# Tuning a nanobody against a DUF2255 family protein

The target is a DUF2255 family protein from a Chloroflexota bacterium: MKAFPPADLARLRREGEVRIEPAAQDRERPAKPIIWVVTDDSGVFVRSYLGARGKWYQRLRKDPRATLHVGRQRIPVRARAVSGGALNKRVDDAYLHKYGKRSPDSTAAMLKPNVRRTTLRLVPA

The starting binder is a 118-residue nanobody: EVQLQESGGGLVQAGGSLRLSCAASGSISNAILVGWYRQAPGKQREVVAVITSSGSIYYVDSVKGRFTISRDNAKNTVYLQMNSLKPEDTAVYYCNVKRYSGKITSEWGKGTLVTVSS

Predicted structure:
């Protein structure tokens, strides 16, 4: 499995908000919604705060290719659906440690059962 | 709609220990996030320790290794064991429960004062 460059991982770990741009879009002006990204030793993860109804999430479920926009930097990625209680607990931990101090209400929203079920692993394209 | 009551605060010498309790008037077993916050004079309220429905726990760095959060769902109670207390731990400690039922709600207790003297 291809690994993110260490500099990209460090930036994703540090940045509070990034934008995600799904490759497959049927609009003239592509959407780049703001999302939260978390990391741990096993990878890079995202969740849809709207659950399965999130448009960017739905697009990635059909075509897993996307670009992360971190400021001016573009990082091509592919999304993979992941599951499992142990993995979801590790991702919960990552959200708590990254956002729990400054944004406790929004962090709680990312831990809801319907949001947990949307967990995607991001890997380099 | 759930009421929270903290207890166990007081005056303690530095290096001492206290155990805070937070009793809920109803079930908190379905809470997404439960825990303790504190507010020192002249400062903003900050997270101290929280625990999720999945059992994940977060401690602010300044208390890690010294404080332990736990809960007893049968008693609808959350605990904070505070060891090796320092003067900078002096604050009013608040219990908080965040629940989801169509929206996130946040319930706060009235607080219990912890004073740590040197």

Residues are numbered sequentially along each chain, not by an antibody scheme. The site is mostly helical. The binder's CDR2 loop meets target L96 and L111 and the acidic D92 and D93. CDR1 and CDR3 converge on target A108, with CDR3 also reaching the charged D105 and K112.

Every structure and outcome here comes from computation, not from an experiment.

## Round 1

What's the verdict on T52G with S56F? Very unfavourable, with much weaker predicted binding.

In the starting design, binder T52 rests against target L96 and L111, and binder S56 hydrogen-bonds to target D93. The variant has no reliable placement. Glycine removes a packing side chain and phenylalanine replaces a hydroxyl with bulk, so either could be responsible.

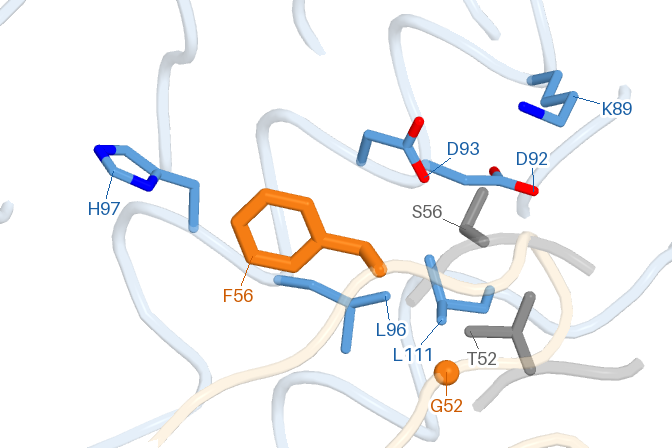
T52G and S56F, with old side chains in gray, new ones in orange, and target residues including D93, L96 and L111 in blue. In every panel, a dashed line is a polar contact in that particular model; the discussion ignores those that don't recur across predictions.

## Round 2

What's the likely effect of I32V with I104L? A large predicted gain in binding, making this the current lead.

In CDR1, the shorter V32 keeps target A108 but lets go of L111. In CDR3, L104 keeps target A108 and A109 but loses K112. Both remain hydrophobic, which suits an alanine-rich surface, but the contacts don't explain the gain, and neither substitution can be credited alone.

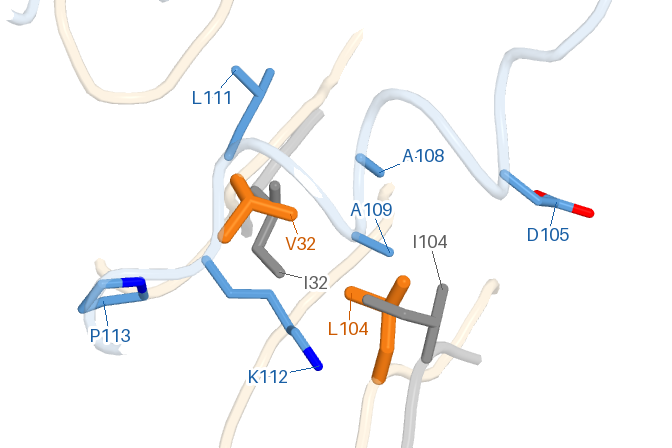
I32V and I104L beside target A108, A109, L111 and K112.

## Round 3

Judge the S54V variant: does binding drop? Yes, the predicted drop is steep.

In the current lead, S54 of CDR2 lies against target K89 and hydrogen-bonds to target D92. With valine, no dependable complex emerges. A branched, nonpolar group may fit poorly between these charged residues.

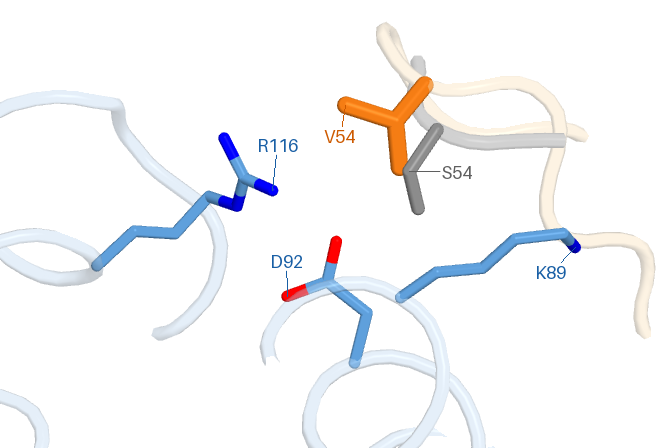
S54V near target K89, D92 and R116.

## Round 4

What's L33I likely to do to binding? It is expected to diminish it greatly.

L33 of CDR1 sits on target A108, whereas the isoleucine variant cannot be placed with confidence. The side chains are equal in size, so branching closer to the backbone may be the difficulty.

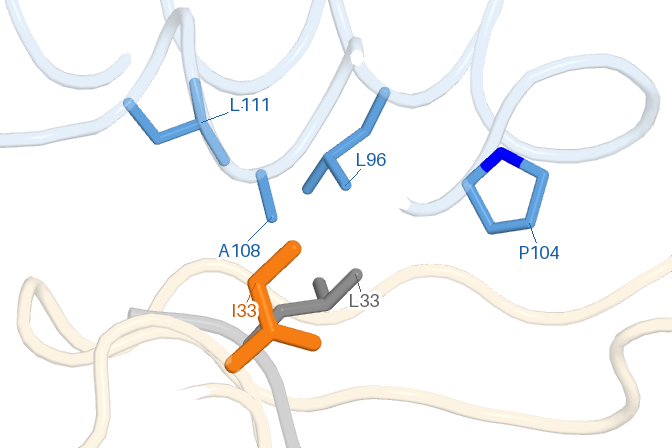
L33I among target L96, P104, A108 and L111.

## Round 5

Does Y100F enhance affinity over the current lead? No, modelled affinity is diminished.

Y100 of CDR3 leans on target K112 and P113. Phenylalanine retains only K112, and binder K98 also loses target P104. Removing the hydroxyl may shift how the ring and its loop sit.

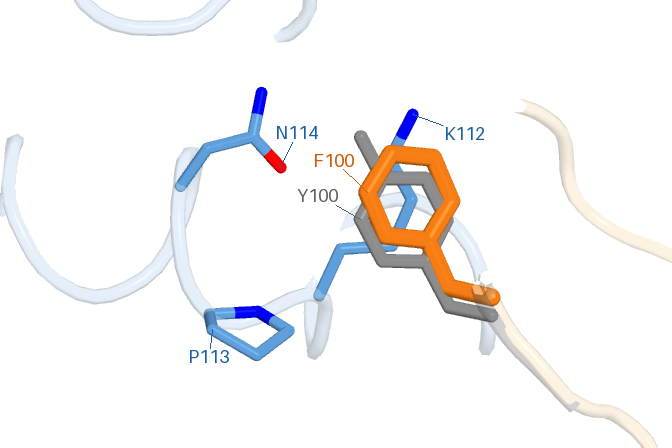
Y100F beside target K112, P113 and N114.

## Round 6

If we make S54N and S56L, do we lose affinity? Yes, predicted affinity falls sharply.

Binder S54 hydrogen-bonds to target D92, while binder S56 bonds to the backbone of target K89 and touches D93. With both replaced, the binding position becomes uncertain. Larger side chains may crowd this close, polar approach.

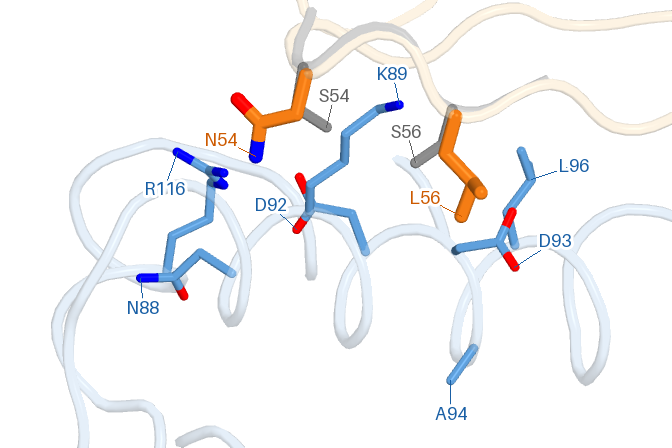
S54N and S56L, overlaid on the earlier design's pose, near target K89, D92 and D93.

## Round 7

What's the verdict on S54Y with K98D? Strongly unfavourable for predicted binding.

K98 of CDR3 forms a salt bridge with target D105, so aspartate would put like charges together. Tyrosine adds a large ring where binder S54 meets target K89 and D92. Either could explain why no convincing complex appears.

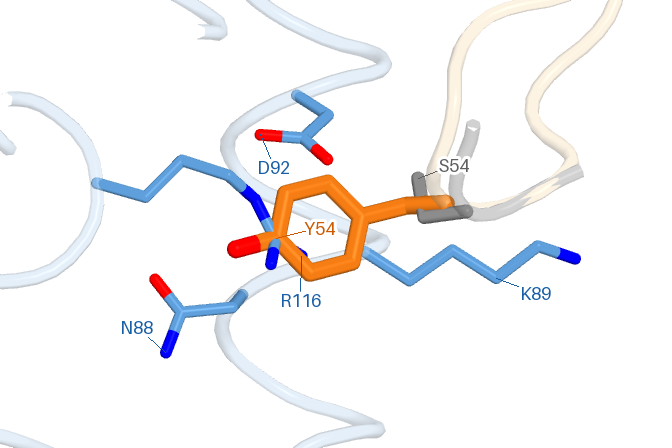
S54Y, overlaid on the earlier design's pose, near target K89 and D92.

## Round 8

What's the likely effect of G55Q with Y100N? A large loss in computed binding.

G55 of CDR2 only grazes target K89, but glycine may allow a turn that glutamine resists. Asparagine removes the binder ring that covers target K112 and P113. The variant's placement is unreliable, and the two effects cannot be separated.

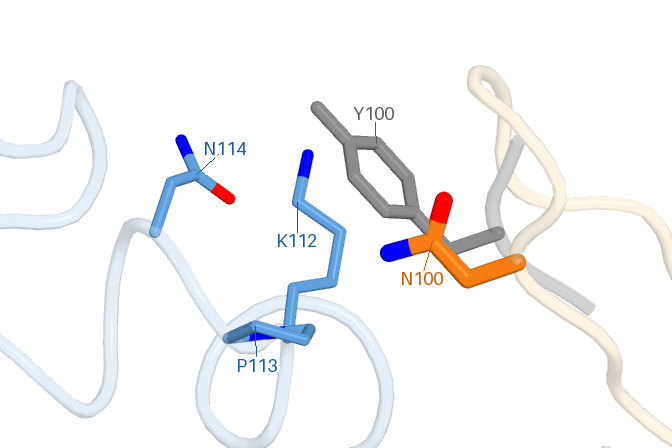
Y100N beside target K112, P113 and N114.

## Round 9

Judge Y58F with S106L: does binding drop? Yes, it drops heavily in the prediction.

Y58 of CDR2 lies against target L96, H97 and K101, while S106 of CDR3 just brushes target D105. Both substitutions remove a hydroxyl near charged residues, but with no trustworthy structure for the variant, the cause stays open.

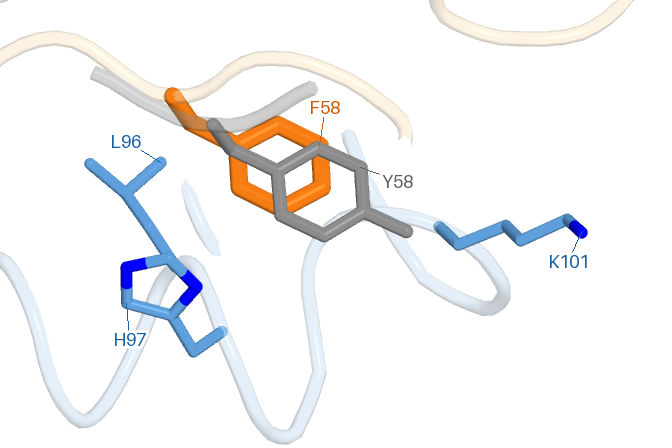
Y58F beside target L96, H97 and K101.

## Round 10

What are S56K and Y58K likely to do to binding? They are predicted to weaken it severely.

Lysine might seem a good partner for target D93, but the target's K89 and K101 are also close. Repulsion, or loss of the binder's serine hydrogen bond and tyrosine packing, may explain why the variant finds no clear position.

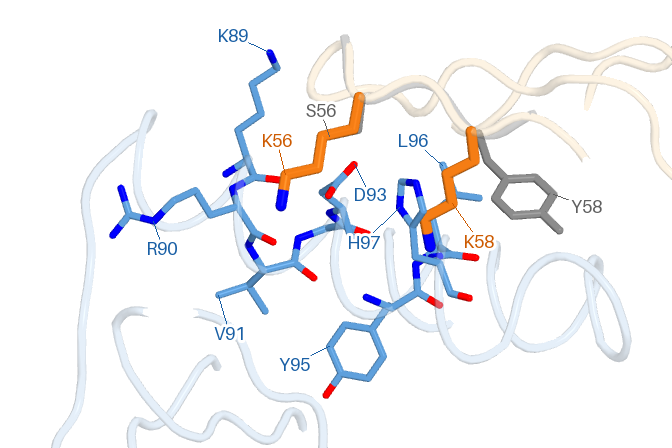
S56K and Y58K, overlaid on the earlier design's pose, near target K89, D93, L96 and H97.

## Round 11

Does L33M with T52I enhance affinity over the current lead? Yes, predicted affinity is enhanced, and both join I32V and I104L in the lead.

Binder M33 reaches target T107 as well as A108. Binder T52 had been resting on target L111 alone, whereas I52 spans D92, L96 and L111. Fuller coverage of this largely nonpolar patch plausibly helps, though the credit belongs to the pair.

Hydrogen bonds also appear from binder S56 to target D93 and binder Y100 to target N114. Meanwhile, binder S54 loses its bond to target D92, and binder V50 and K98 leave target L96 and P104, respectively.

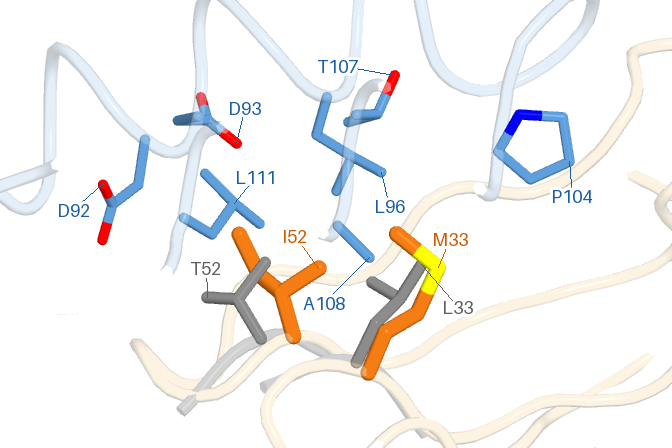
L33M and T52I among target D92, L96, T107, A108 and L111.

## Round 12

If we make I52Y, do we lose affinity? Yes, computed affinity falls a long way.

Binder I52 nestles against target D92, L96 and L111, but the tyrosine variant yields no credible arrangement. Its ring is probably too large for the space.

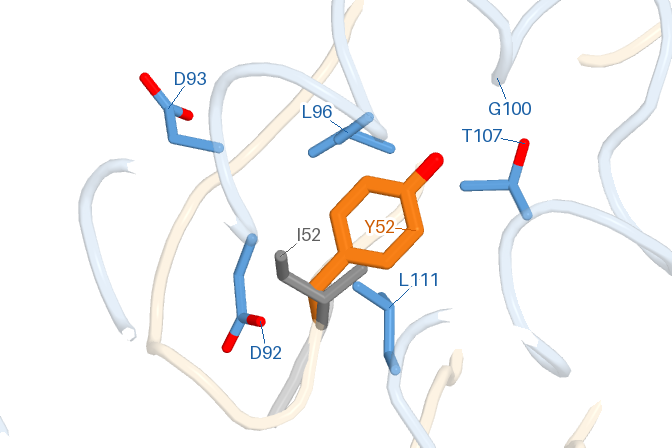
I52Y, overlaid on the earlier design's pose, near target D92, L96 and L111.

## Round 13

What's the verdict on I52L? Very unfavourable, with far weaker modelled binding.

Leucine touches the same target residues, D92, L96 and L111. Binder Y58 loses target K101, while binder V50 and K98 regain target L96 and P104. These exchanges don't account for so large a loss, although isoleucine's exact shape may matter.

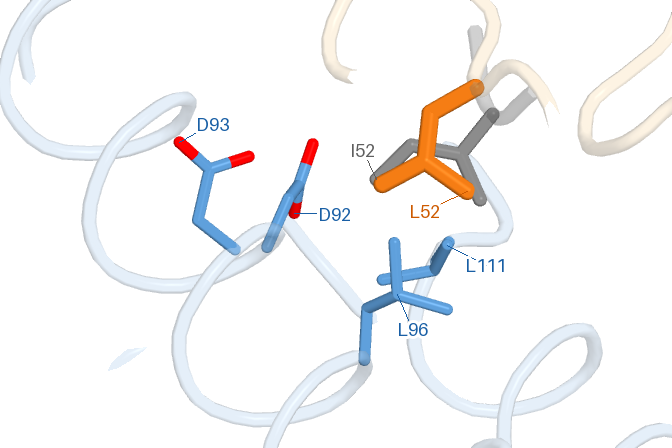
I52L beside target D92, L96 and L111.

## Round 14

What's the likely effect of I52S with Y100F? A large predicted loss in binding.

Binder S52 scarcely reaches the patch that isoleucine covers. Binder F100 keeps target K112 but loses P113 and the hydrogen bond to N114, and binder L104 slips off target K112. Binder S54 recovers its bond to target D92, apparently too little to offset the thinner packing in both loops.

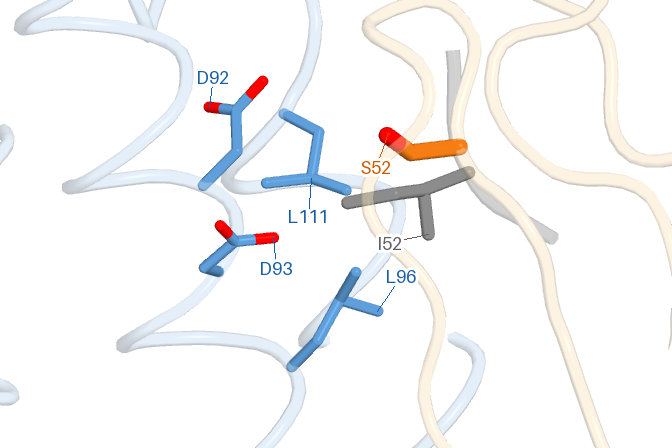
I52S beside target D92, L96 and L111.

## Round 15

Judge the R99K variant: does binding drop? No, predicted binding holds steady.

Neither side chain at this CDR3 position makes a lasting contact with the target, and the positive charge is preserved. The current lead keeps R99.

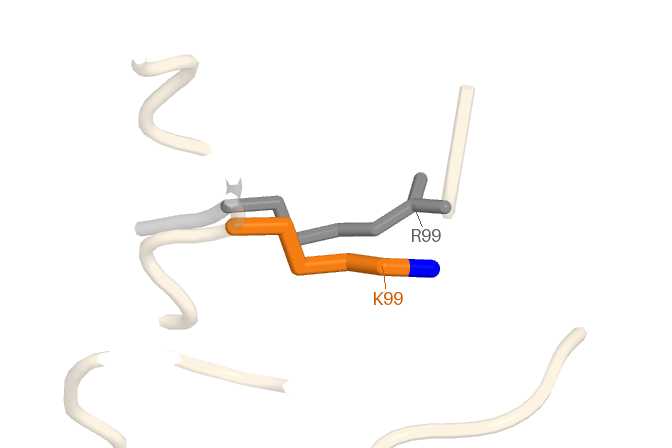
R99K, with no target residue close enough to be drawn.

## Round 16

What are Y58F and Y100F likely to do to binding? Little or nothing, by prediction, and neither is carried forward.

Binder F58 keeps target L96 and K101 and adds H97. Binder F100 loses the hydrogen bond to target N114 but, unlike in round 5, holds both K112 and P113. Ring packing may matter more than the hydroxyls here, or the substitutions may offset each other.

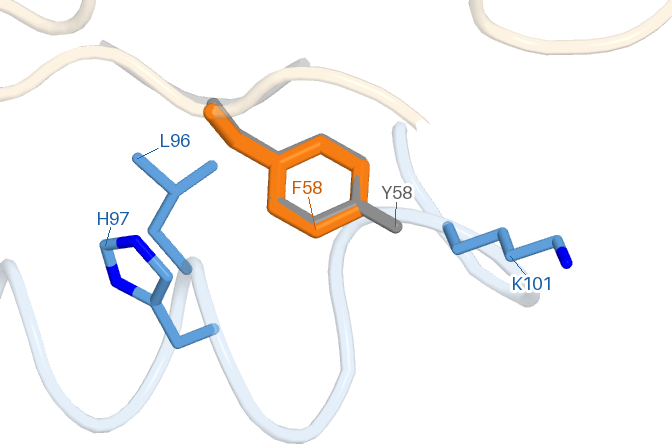
Y58F near target L96, H97 and K101.

## Round 17

Does Y58L enhance affinity over the current lead? Yes, computed affinity improves, and the substitution is kept.

Binder L58 retains target L96 and K101 and adds G100. Binder I57 gains a backbone hydrogen bond to target H97, and the binder's framework residue D61 forms a salt bridge with target K101. The smaller side chain may let this stretch settle closer to the helix.

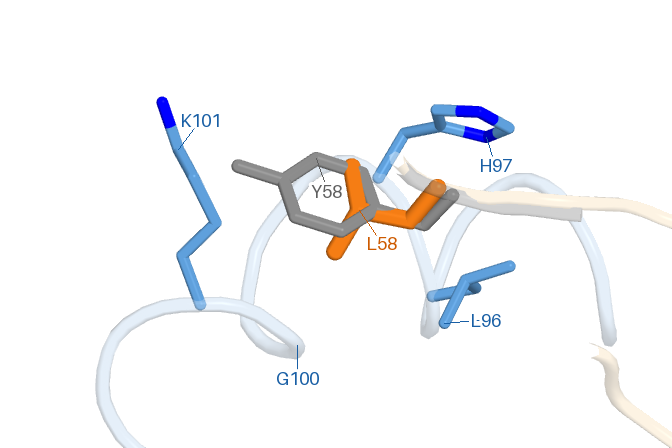
Y58L beside target L96, H97, G100 and K101.

## The resulting design

The best design overall carries I32V, L33M, T52I, Y58L and I104L. Its interface is confidently modelled, and its predicted binding is far stronger than that of the starting design.

Its sequence is: EVQLQESGGGLVQAGGSLRLSCAASGSISNAVMVGWYRQAPGKQREVVAVIISSGSILYVDSVKGRFTISRDNAKNTVYLQMNSLKPEDTAVYYCNVKRYSGKLTSEWGKGTLVTVSS

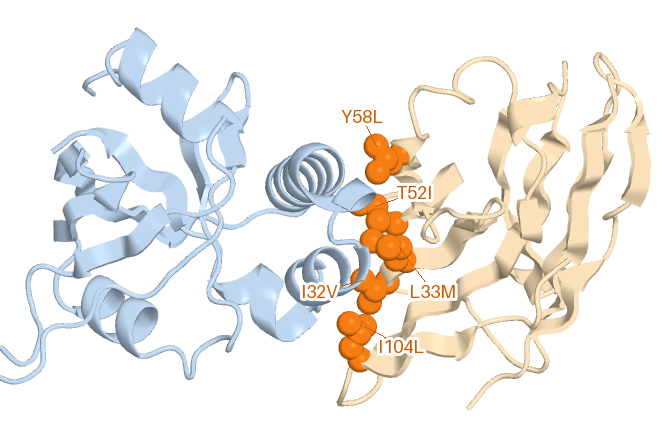
The whole final complex, with the target in pale blue, the binder in pale orange and the side chains that differ from the start as orange spheres.

## What this target wants from a binder

The predictions favour precisely shaped, nonaromatic hydrophobic side chains over the helices. Binder I52 covers target L96 and L111, and binder L58 lies along target L96, G100 and K101. Binder V32, M33 and L104 surround target A108, though each is supported only as part of a pair.

Around this core, they favour small polar residues and complementary charges. Binder S54 and S56 hydrogen-bond to target D93, binder K98 pairs with target D105, and binder D61 with target K101. An aromatic ring at binder position 100 covers target K112 and P113, with tyrosine the safer choice.

The predictions argue against enlarging the binder's serines at 54 and 56 or reversing the charge at 98, although most of that evidence comes from paired substitutions. They also disfavour tyrosine at 52 and casual swaps between isomers: L33I and I52L each cause a large predicted loss on their own.